The target is a cupin domain protein.

Target sequence: MNLNNNDIIKVANIDNIDEGKEIIAMNKKFKTICFVFDVGKGLPNHTHNGYASVLVYDGSVSLEFVNGEKYELNKGDFMPFDARIEHNVIARSKSKVLVTISESLAE

Starting antibody Fv (each chain numbered sequentially, with H: marking heavy-chain residues, L: light-chain residues and no prefix the target's): VH: QVQLQESGPGLVKPSETLSLTCAVSGYSISSFHGRGWIRQPPGKGLEWIGSIFNDGRTYYNPSLKSRVTISVDTSKNQFSLKLSSVTAADTAVYYCAGENFLTDTFDNWGQGTLVTVSS VL: QSVLTQPPSVSAAPGQKVTISCSGSSSDFGRVVVSWYQQLPGTAPKRLIYDNFRRASGIPDRFSGSKSGTSATLGITGLQTGDEADYYCGTWYNSDYYVFGGGTKLEIK

Structure prediction before any mutation:
């Protein structure tokens, strides 16, 4: 096994993440973080210079963009988006979400 | 533009409590993942004092833990440091900082304020 | 003293390359991510590198980071006189507390 210490390449069991946040994948191309949010908590308005996705592992969240688009996401929902547009992610119930942020795949 | 500004007395007498406030402008302090205090004695390195996160959890440097309290006032967009029972060894530049929620790093820093502990 | 050990100083000429090391204890260092901060004389620290190797916004690519085993490394190429500063590594250690390395003074001669 060739371990790149810059990267996180390991099996993660999301059921074992009960509070706070944990980086579950990290490499030169993307980073995935598991967040556990109480009601009304979440990711405030921000941007990332690339694309992102949210997977609702448990609970429910809203995703609102500065252009006024708003999405309600429930358990099992996966939404990719252009993170360069300012946005937030706010828990509507106690939630566990996977957030991936990535580099562009364009060549 | 995000700005953090420390304020408080620049001179504190031994055995008293050092009290500082960090005022944040251009950004809600709830938008940081954490809010921290770092100090630097003259001519020496950085020492993390403590952090308070959005969920209310606090973490303190074990060497200071018995003397430190960090608190948040979201209505004023401020957070504070209290360090009790100070001695000359607590003389330092004190920085407040915001911690990034994607990286767990201090990516927004105040300018720092010198606090001198002297009779 | 510090959980993270850095050399106290390094020096090089303009245009040259340097590396600054940050060594941690073997038991937990493999699980942490390392960040690097620059402190120019008389100023607050500024984040250079996060997640072991990623440059902060606005940081030129002559700054680089890596982590292997019990050591993290900041690399600076094409040294300029404006790079003369103190450099600190930092990490959340054991999910309990944040720690900075002791700092490395870079002198440009």
């Amino acid at each position: 096994m060739n371990l790149n210490n810059n990267d996180i390449i390991k099996v993660a069991n999301i059921d074992n993440i009960d509070e706070g946040k944990e980086i579950i994948a990290m490499n030169k191309k993307f980073k995935t973080i598991c967040f556990v949010f109480d009601v009304g908590k979440g990711l405030p308005n921000h941007t990332h210079n690339g694309y992102a996705s949210v997977l609702v592992y448990d609970g429910s969240v809203s995703l609102e963009f500065v252009n006024g688009e708003k999405y309600e996401l429930n358990k099992g929902d996966f939404m990719p988006f252009d993170a360069r547009i300012e946005h937030n992610v706010i828990a509507r119930s106690k939630s566990k979400v996977l957030v991936t942020i990535s580099e562009s795949l364009a060549e | 533009q995000v700005q953090l500004q420390e304020s408080g007395p620049g001179l504190v007498k031994p055995s008293e409590t050092l009290s500082l406030t960090c005022a944040v402008s251009g950004y809600s302090i709830s938008s940081f993942h954490g809010r921290g205090w770092i100090r630097q004695p003259p001519g020496k390195g950085l020492e993390w004092i403590g952090s308070i996160f959005n969920d209310g959890r606090t973490y303190y440097n074990p060497s200071l833990k018995s003397r430190v309290t960090i608190s948040v006032d979201t209505s004023k967009n401020q957070f504070s440091l209290k360090l009790s029972s100070v001695t000359a060894a607590d003389t330092a530049v004190y920085y407040c900082a915001g911690e990034n929620f994607l990286t767990d790093t201090f990516d927004n820093w105040g300018q720092g304020t010198l606090v001198t502990v002297s009779s | 003293q510090s959980v993270l050990t850095q050399p106290p100083s390094v020096s090089a000429a303009p245009g040259q390359k340097v590396t600054i090391s940050c060594s941690g204890s073997s038991s937990d260092f493999g699980r942490v991510v390392v960040s690097w901060y620059q402190q120019l004389p008389g100023t607050a620290p500024k984040r250079l590198i996060y997640d072991n190797f990623r440059r902060a916004s606005g940081i030129p690519d002559r700054f680089s980071g890596s982590k292997s085993g019990t050591s993290a490394t900041l690399g600076i190429t094409g040294l300029q006189t404006g790079d003369e500063a103190d450099y600190y590594c930092g990490t959340w250690y054991n999910s309990d507390y944040y720690v900075f390395g002791g700092g490395t003074k870079l002198e440009i001669k």

Every binding outcome here is a prediction drawn from a modeled complex, with neither structures nor outcomes measured.

## Design 1

Q: H:Leu102 hydrogen-bonds through its backbone to target Lys31, and L:Phe53 rests against Asn6, Asn27 and Lys28. What does H:Leu102→Asp/L:Phe53→Pro do?

A: It is predicted to diminish binding sharply, so the starting design remains the current lead. No reliable binding arrangement emerges, leaving the loss of two hydrophobic side chains as only a possible cause.

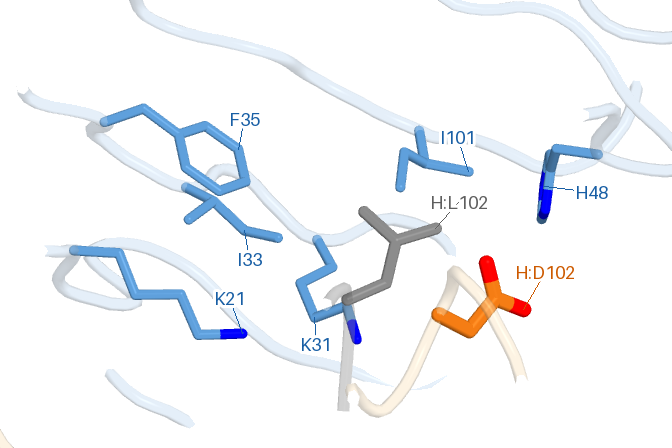
H:Leu102→Asp near target Lys31, Ile33 and Phe35, with the old side chain gray, the new one orange and target residues blue. These views use one predicted model apiece and draw its polar contacts as dashes; some don't hold up in repeat predictions, and the text doesn't count them.

## Design 2

Q: L:Asn52 grazes target Asn5, Asn6 and Met26. Beyond L:Phe53, L:Arg54 bonds to Asn27's backbone and forms a salt bridge with target Glu103. How does L:Asn52→Ser/L:Phe53→Val/L:Arg54→Ser fare?

A: The predicted effect is strongly negative. The binder again cannot be placed with confidence, but shortening three neighboring CDR-L2 side chains plausibly removes both contact surface and a charge pair.

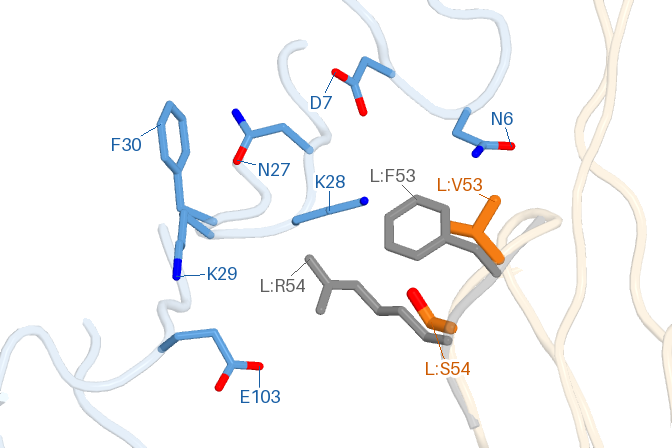
L:Phe53→Val/L:Arg54→Ser, overlaid on the earlier pose, near target Asn6, Asn27, Lys28 and Glu103.

## Design 3

Q: H:His33 in CDR-H1 only brushes target Lys21, while L:Arg31 and L:Asp96 have no lasting contact. What follows from H:His33→Tyr/L:Arg31→Tyr/L:Asp96→Lys?

A: The set is predicted to boost binding greatly and becomes the current lead. H:Tyr33 lies against Lys21 and hydrogen-bonds to its backbone, L:Tyr31 meets Lys10, and L:Lys96 stays unengaged. Lys21 also gains a salt bridge with H:Glu99 and bonds to the backbones of H:Asn100 and H:Thr103. This network probably helps, though no single replacement can be credited.

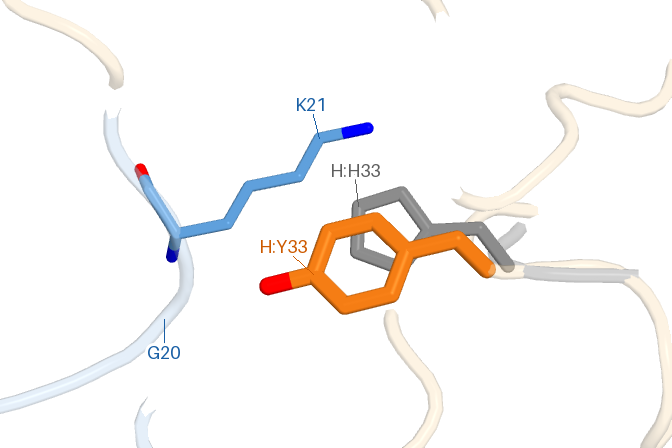
H:His33→Tyr beside target Gly20 and Lys21.

## Design 4

Q: In CDR-H3, the backbones of H:Leu102 and H:Thr103 bond to target Lys31 and Lys21, respectively. What about H:Leu102→Phe/H:Thr103→Glu?

A: The predicted effect is positive, and both replacements are carried forward. H:Phe102 keeps the backbone bond and settles among Ile33, Phe35, Leu43, His46 and Ile101. H:Glu103 loses its bond and only skims Lys21 and Lys31. The gain could come from filling a largely hydrophobic pocket, from placing an acid near lysines, or from both.

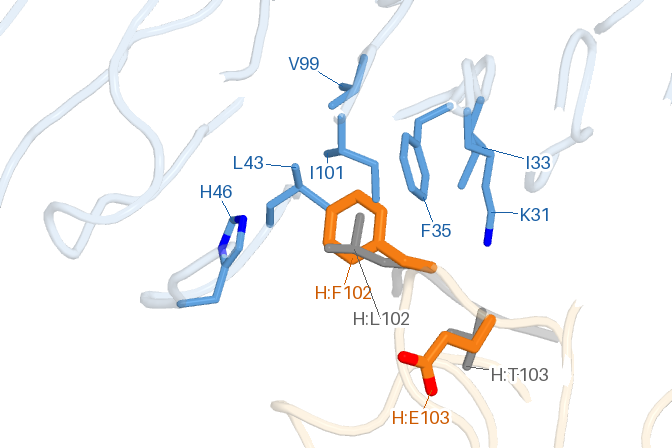
H:Leu102→Phe/H:Thr103→Glu with target Lys31, Ile33, Phe35, Leu43 and His46.

## Design 5

Q: H:Asn100 uses its backbone to bond to target Lys21, and L:Tyr98 has no persistent contact. Does H:Asn100→Pro/L:Tyr98→Phe matter?

A: It is predicted to boost binding and becomes the current lead. H:Pro100 retains the bond, and L:Phe98 remains uninvolved. H:Tyr59 gains a hydrogen bond to Glu19 and L:Arg54 one to Lys28's backbone, while the H:Glu99 salt bridge and a bond from L:Ser68 to Asn5 disappear. Proline may steady CDR-H3, but the contacts give no clear explanation.

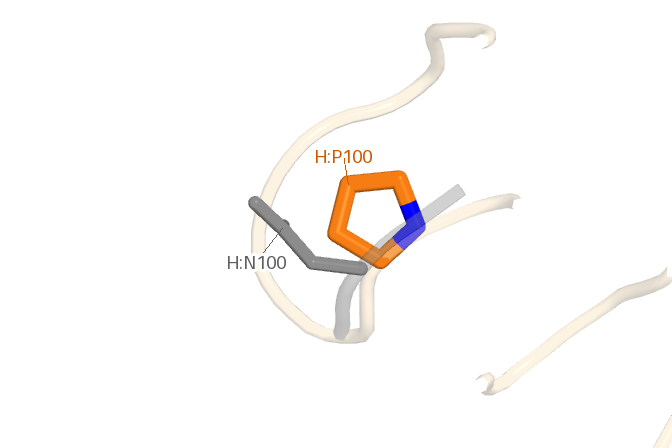
H:Asn100→Pro, with no target residue near enough to draw.

## Design 6

Q: H:Tyr33 covers target Gly20 and Lys21, L:Gly30 grazes Asp7, and L:Asp51 touches Met26 and forms a salt bridge with Lys31. Where does H:Tyr33→Glu/L:Gly30→Phe/L:Asp51→Thr take us?

A: Binding is predicted to diminish greatly. H:Glu33 pairs with Lys21 and L:Phe30 reaches Asn5, but L:Thr51 keeps only Met26. The new salt bridge apparently cannot repay the lost one to Lys31 and the lost hydrogen bonds from H:Tyr33 and H:Pro100 to Lys21.

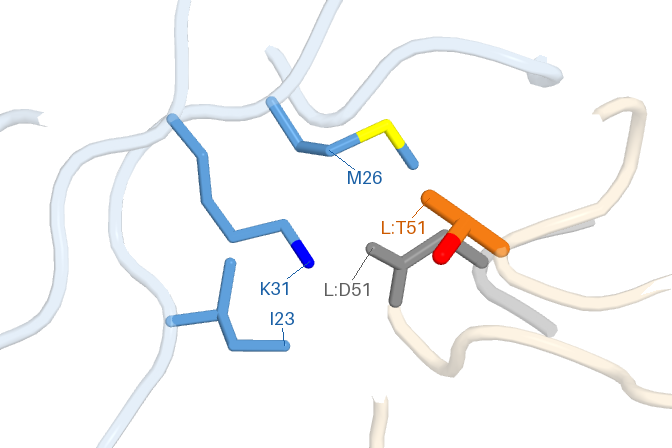
L:Asp51→Thr near target Ile23, Met26 and Lys31.

## Design 7

Q: H:Tyr33 and H:Phe101 both bond to target Lys21, with H:Phe101 also leaning on Phe35, Leu43 and Pro44. L:Phe53 now meets Asn6, Met26 and Lys28. What comes of H:Tyr33→Arg/H:Phe101→Tyr/L:Phe53→Pro?

A: The predicted effect is heavily negative. H:Tyr101 adds a bond to Gly42's backbone, but H:Arg33 puts positive charge beside Lys21, and L:Pro53 retains only Asn6. Repulsion and lost aromatic surface are likely causes.

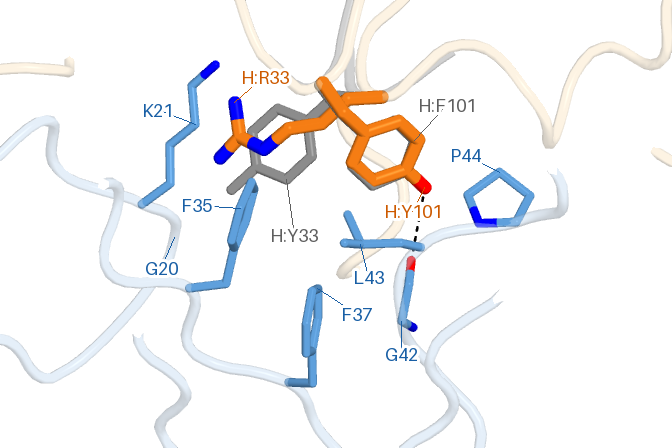
H:Phe101→Tyr/H:Tyr33→Arg with target Lys21, Phe35, Gly42, Leu43 and Pro44.

## Design 8

Q: H:Phe102 occupies a pocket now lined by target Ile33, Phe35, Leu43, His46 and Val99, and L:Asp51 pairs with Lys31. How does H:Phe102→Pro/L:Asp51→Ser compare?

A: This pair is predicted to diminish binding severely. H:Pro102 touches just Lys21 and Phe35, and L:Ser51 just Met26. Proline lacks a backbone NH and serine lacks charge, which may explain why both links to Lys31 vanish.

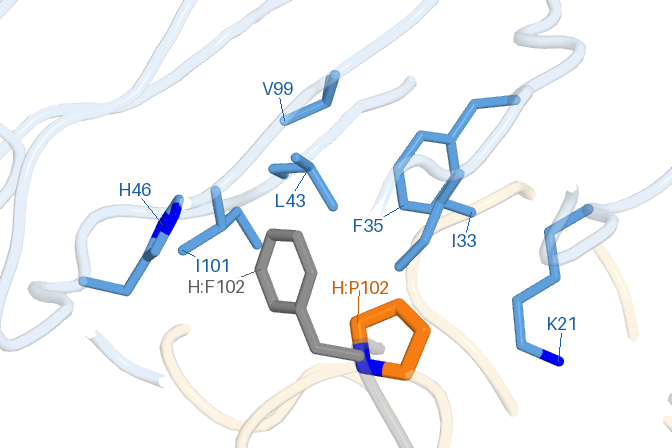
H:Phe102→Pro among target Lys21, Ile33, Phe35 and His46.

## Design 9

Q: H:Phe101 and H:Phe102 share target Phe35 and Leu43, while L:Gly30 sits lightly against Asp7. What happens with H:Phe101→Leu/H:Phe102→Asn/L:Gly30→Ser?

A: A large negative effect is predicted. Both CDR-H3 residues keep their backbone bonds, but neither now rests on Phe35. H:Leu101 meets Leu43, Pro44 and His46, H:Asn102 meets Ile33 and Ile101, and L:Ser30 brushes Asn5 and Ile8. A polar amide probably suits the greasy pocket poorly.

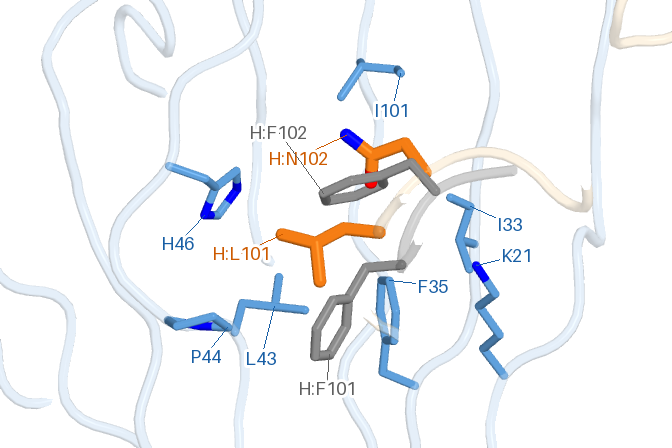
H:Phe102→Asn/H:Phe101→Leu with target Ile33, Phe35, Leu43 and Pro44.

## Design 10

Q: H:Asp55 in CDR-H2 skims target Gly20 and Asp38, as H:Glu103 does Lys21 and Lys31. What should we expect from H:Asp55→Tyr/H:Glu103→Trp?

A: It is predicted to diminish binding markedly. H:Tyr55 gains contact with Gly20 and Phe37, and H:Trp103 with Lys31 and Ile101, yet the bonds from H:Tyr59 to Glu19 and H:Pro100 to Lys21 break. The bulky rings may shift the binder, and removing acids near lysines may add to the cost.

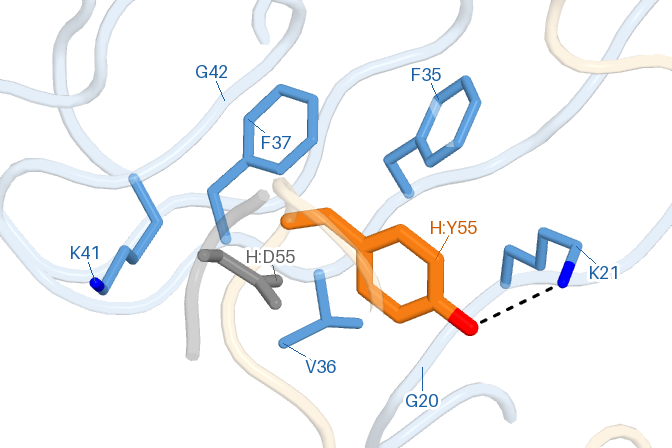
H:Asp55→Tyr, with the old binder overlaid on the new pose, near target Gly20, Lys21 and Phe37.

## Design 11

Q: H:Asn54 just reaches target Lys41, and H:Phe102 fills its pocket. What does H:Asn54→Lys/H:Phe102→Asp bring?

A: The predicted effect is strongly negative. H:Lys54 meets Pro44, which H:Phe101 releases. H:Asp102 keeps the backbone bond but otherwise rests only on Ile101. Moving a carboxylate out of water into hydrophobic surroundings is probably costly.

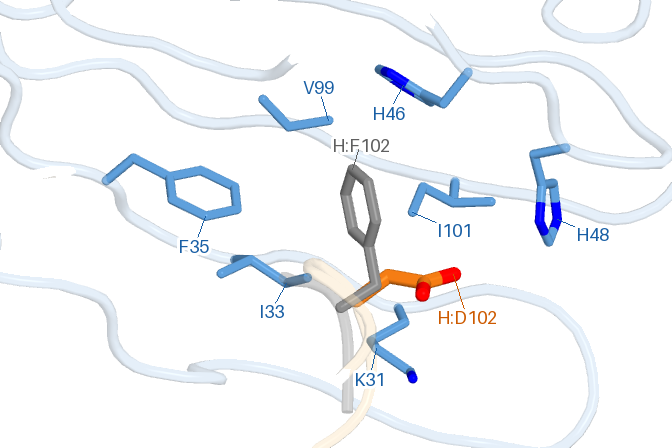
H:Phe102→Asp among target Lys31, Ile33, Phe35 and Ile101.

## Design 12

Q: H:Pro100 bonds to target Lys21, and L:Asp51 engages Met26 and Lys31. What results from H:Pro100→Leu/L:Asp51→Ser?

A: Binding is predicted to diminish steeply. H:Leu100 makes no lasting contact, H:Phe101 also loses its bond to Lys21, and L:Ser51 merely brushes its former partners. A looser CDR-H3 and the missing salt bridge could both contribute.

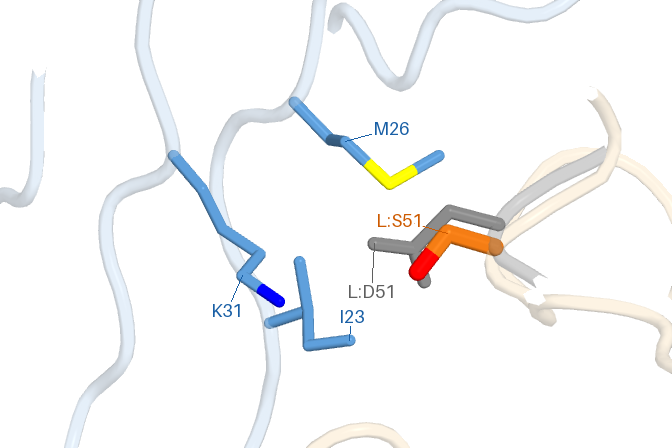
L:Asp51→Ser near target Ile23, Met26 and Lys31.

## Design 13

Q: H:Arg57 lies against target Glu19, H:Asp104 forms a salt bridge with Lys21, and L:Val33 touches Ile8 and Ile23. How does H:Arg57→Thr/H:Asp104→Asn/L:Val33→Phe fare?

A: The predicted effect is negative, though milder than the preceding losses. L:Phe33 adds Met26, but H:Thr57 hardly reaches Glu19, and H:Asn104 offers Lys21 only a neutral hydrogen bond. Weaker polar contacts seem to outweigh the added surface.

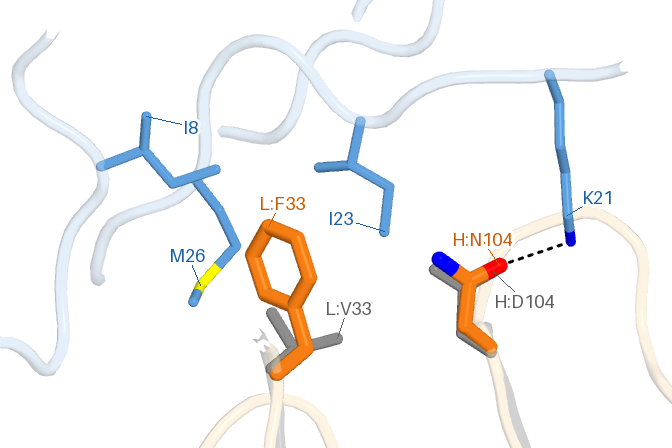
L:Val33→Phe/H:Asp104→Asn with target Ile8, Lys21, Ile23 and Met26.

## Design 14

Q: H:Asn54 grazes target Lys41, while H:Phe101 and H:Phe102 cover the patch around Phe35 and Leu43. What about H:Asn54→Ser/H:Phe101→Tyr/H:Phe102→Leu?

A: Predicted binding is about unchanged, and the current lead stays. H:Ser54 still grazes Lys41, H:Tyr101 keeps the ring's contacts and bonds to Gly42's backbone, and H:Leu102 holds Lys31, Ile33 and Phe35. These conservative replacements seem tolerated, suggesting that Design 7 suffers from its other two.

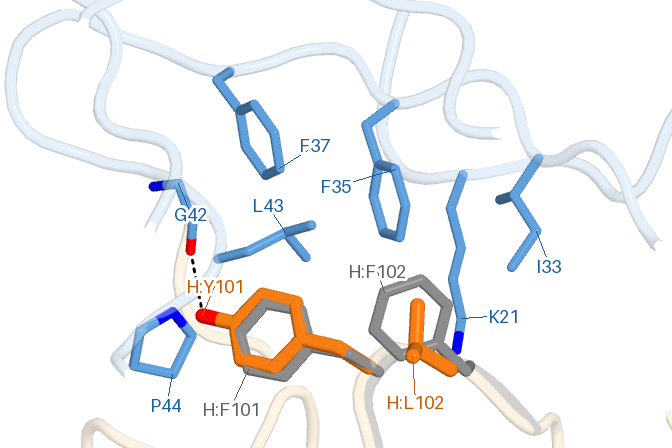
H:Phe102→Leu/H:Phe101→Tyr with target Ile33, Phe35, Gly42 and Leu43.

## Design 15

Q: H:Phe102 spans the pocket from target Ile33 to His46, and L:Val32 brushes Ile8. Does H:Phe102→Leu/L:Val32→Thr shift the balance?

A: The predicted effect is roughly neutral, and neither replacement is kept. H:Leu102 again holds Lys31, Ile33 and Phe35, while L:Thr32 has no stable partner. Leucine appears sufficient here, which cautions against crediting Design 4 to phenylalanine alone.

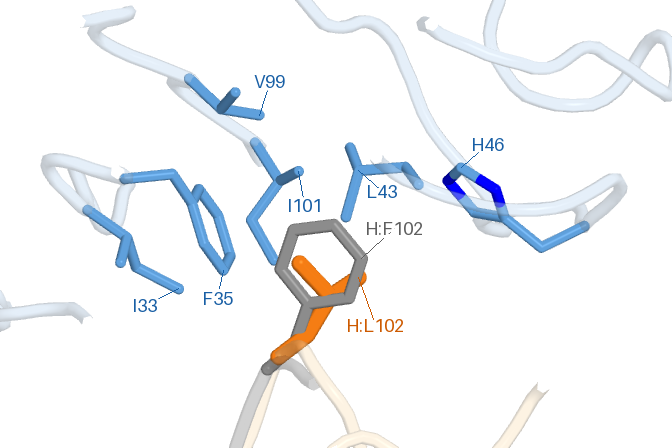
H:Phe102→Leu among target Ile33, Phe35, Leu43, His46 and Val99.

## Design 16

Q: H:Tyr33 covers target Gly20 and bonds to Lys21's backbone, while H:Asp55 skims Gly20 and Asp38. What follows from H:Tyr33→Leu/H:Asp55→Ser?

A: The pair is predicted to diminish binding greatly, despite a new salt bridge from H:Arg57 to Glu19. H:Leu33 touches Lys21 without the hydrogen bond, and H:Ser55 falls out of contact. Tyrosine's ring and hydroxyl are probably missed, though the lost acid may matter too.

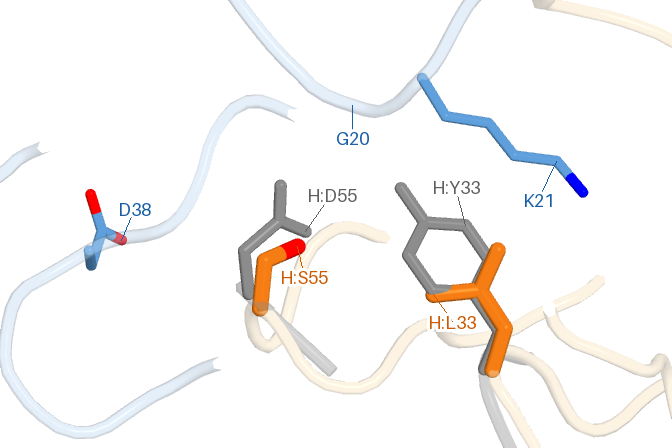
H:Tyr33→Leu/H:Asp55→Ser near target Gly20, Lys21 and Asp38.

## Design 17

Q: H:Phe102 sits in the hydrophobic pocket, and L:Asn52 now bonds to the backbone of target Asn6. What does H:Phe102→Arg/L:Asn52→Tyr do?

A: A strongly negative effect is predicted. H:Arg102 bonds to His46 but gives up Phe35, Leu43 and Val99. L:Tyr52 trades Asn6 for Asp7 and Met26, while L:Val33 loses Ile8 and Ile23. Charge in the pocket and a displaced light chain are both plausible causes.

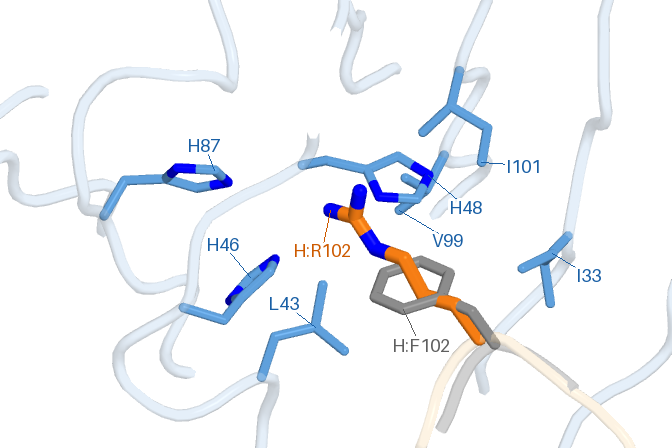
H:Phe102→Arg among target Ile33, Leu43, His46 and Val99.

## Taking stock

Design 5 is the best overall, predicted to bind far better than the start. It combines the replacements of Designs 3, 4 and 5.

Final sequence: VH: QVQLQESGPGLVKPSETLSLTCAVSGYSISSFYGRGWIRQPPGKGLEWIGSIFNDGRTYYNPSLKSRVTISVDTSKNQFSLKLSSVTAADTAVYYCAGEPFFEDTFDNWGQGTLVTVSS VL: QSVLTQPPSVSAAPGQKVTISCSGSSSDFGYVVVSWYQQLPGTAPKRLIYDNFRRASGIPDRFSGSKSGTSATLGITGLQTGDEADYYCGTWYNSKYFVFGGGTKLEIK

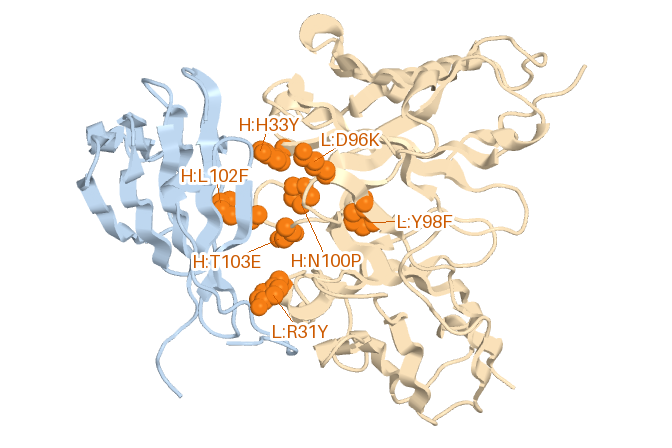
The whole final complex, with the target pale blue, the binder pale orange and side chains that differ from the start as orange spheres.

Because replacements always come in groups, preferences at single positions are inferences. The predictions favor surrounding target Lys21 with a tyrosine at H:33, an acid at H:104 and the backbones of H:Pro100 and H:Phe101. The patch around Phe35 suits phenylalanine or tyrosine at H:101 and phenylalanine or leucine at H:102. Target Lys31 is best served by the H:102 backbone and an aspartate at L:51. Around this core, the favored binder keeps L:Phe53 against Asn6, Met26 and Lys28, L:Arg54 paired with target Glu103, and H:Arg57 and H:Tyr59 on Glu19.

The predictions disfavor charged or polar side chains or proline at H:102, either charge or leucine at H:33, neutralizing L:Asp51, and removing the ring at L:53. They also argue against extra bulk at the rim when it costs established hydrogen bonds or salt bridges.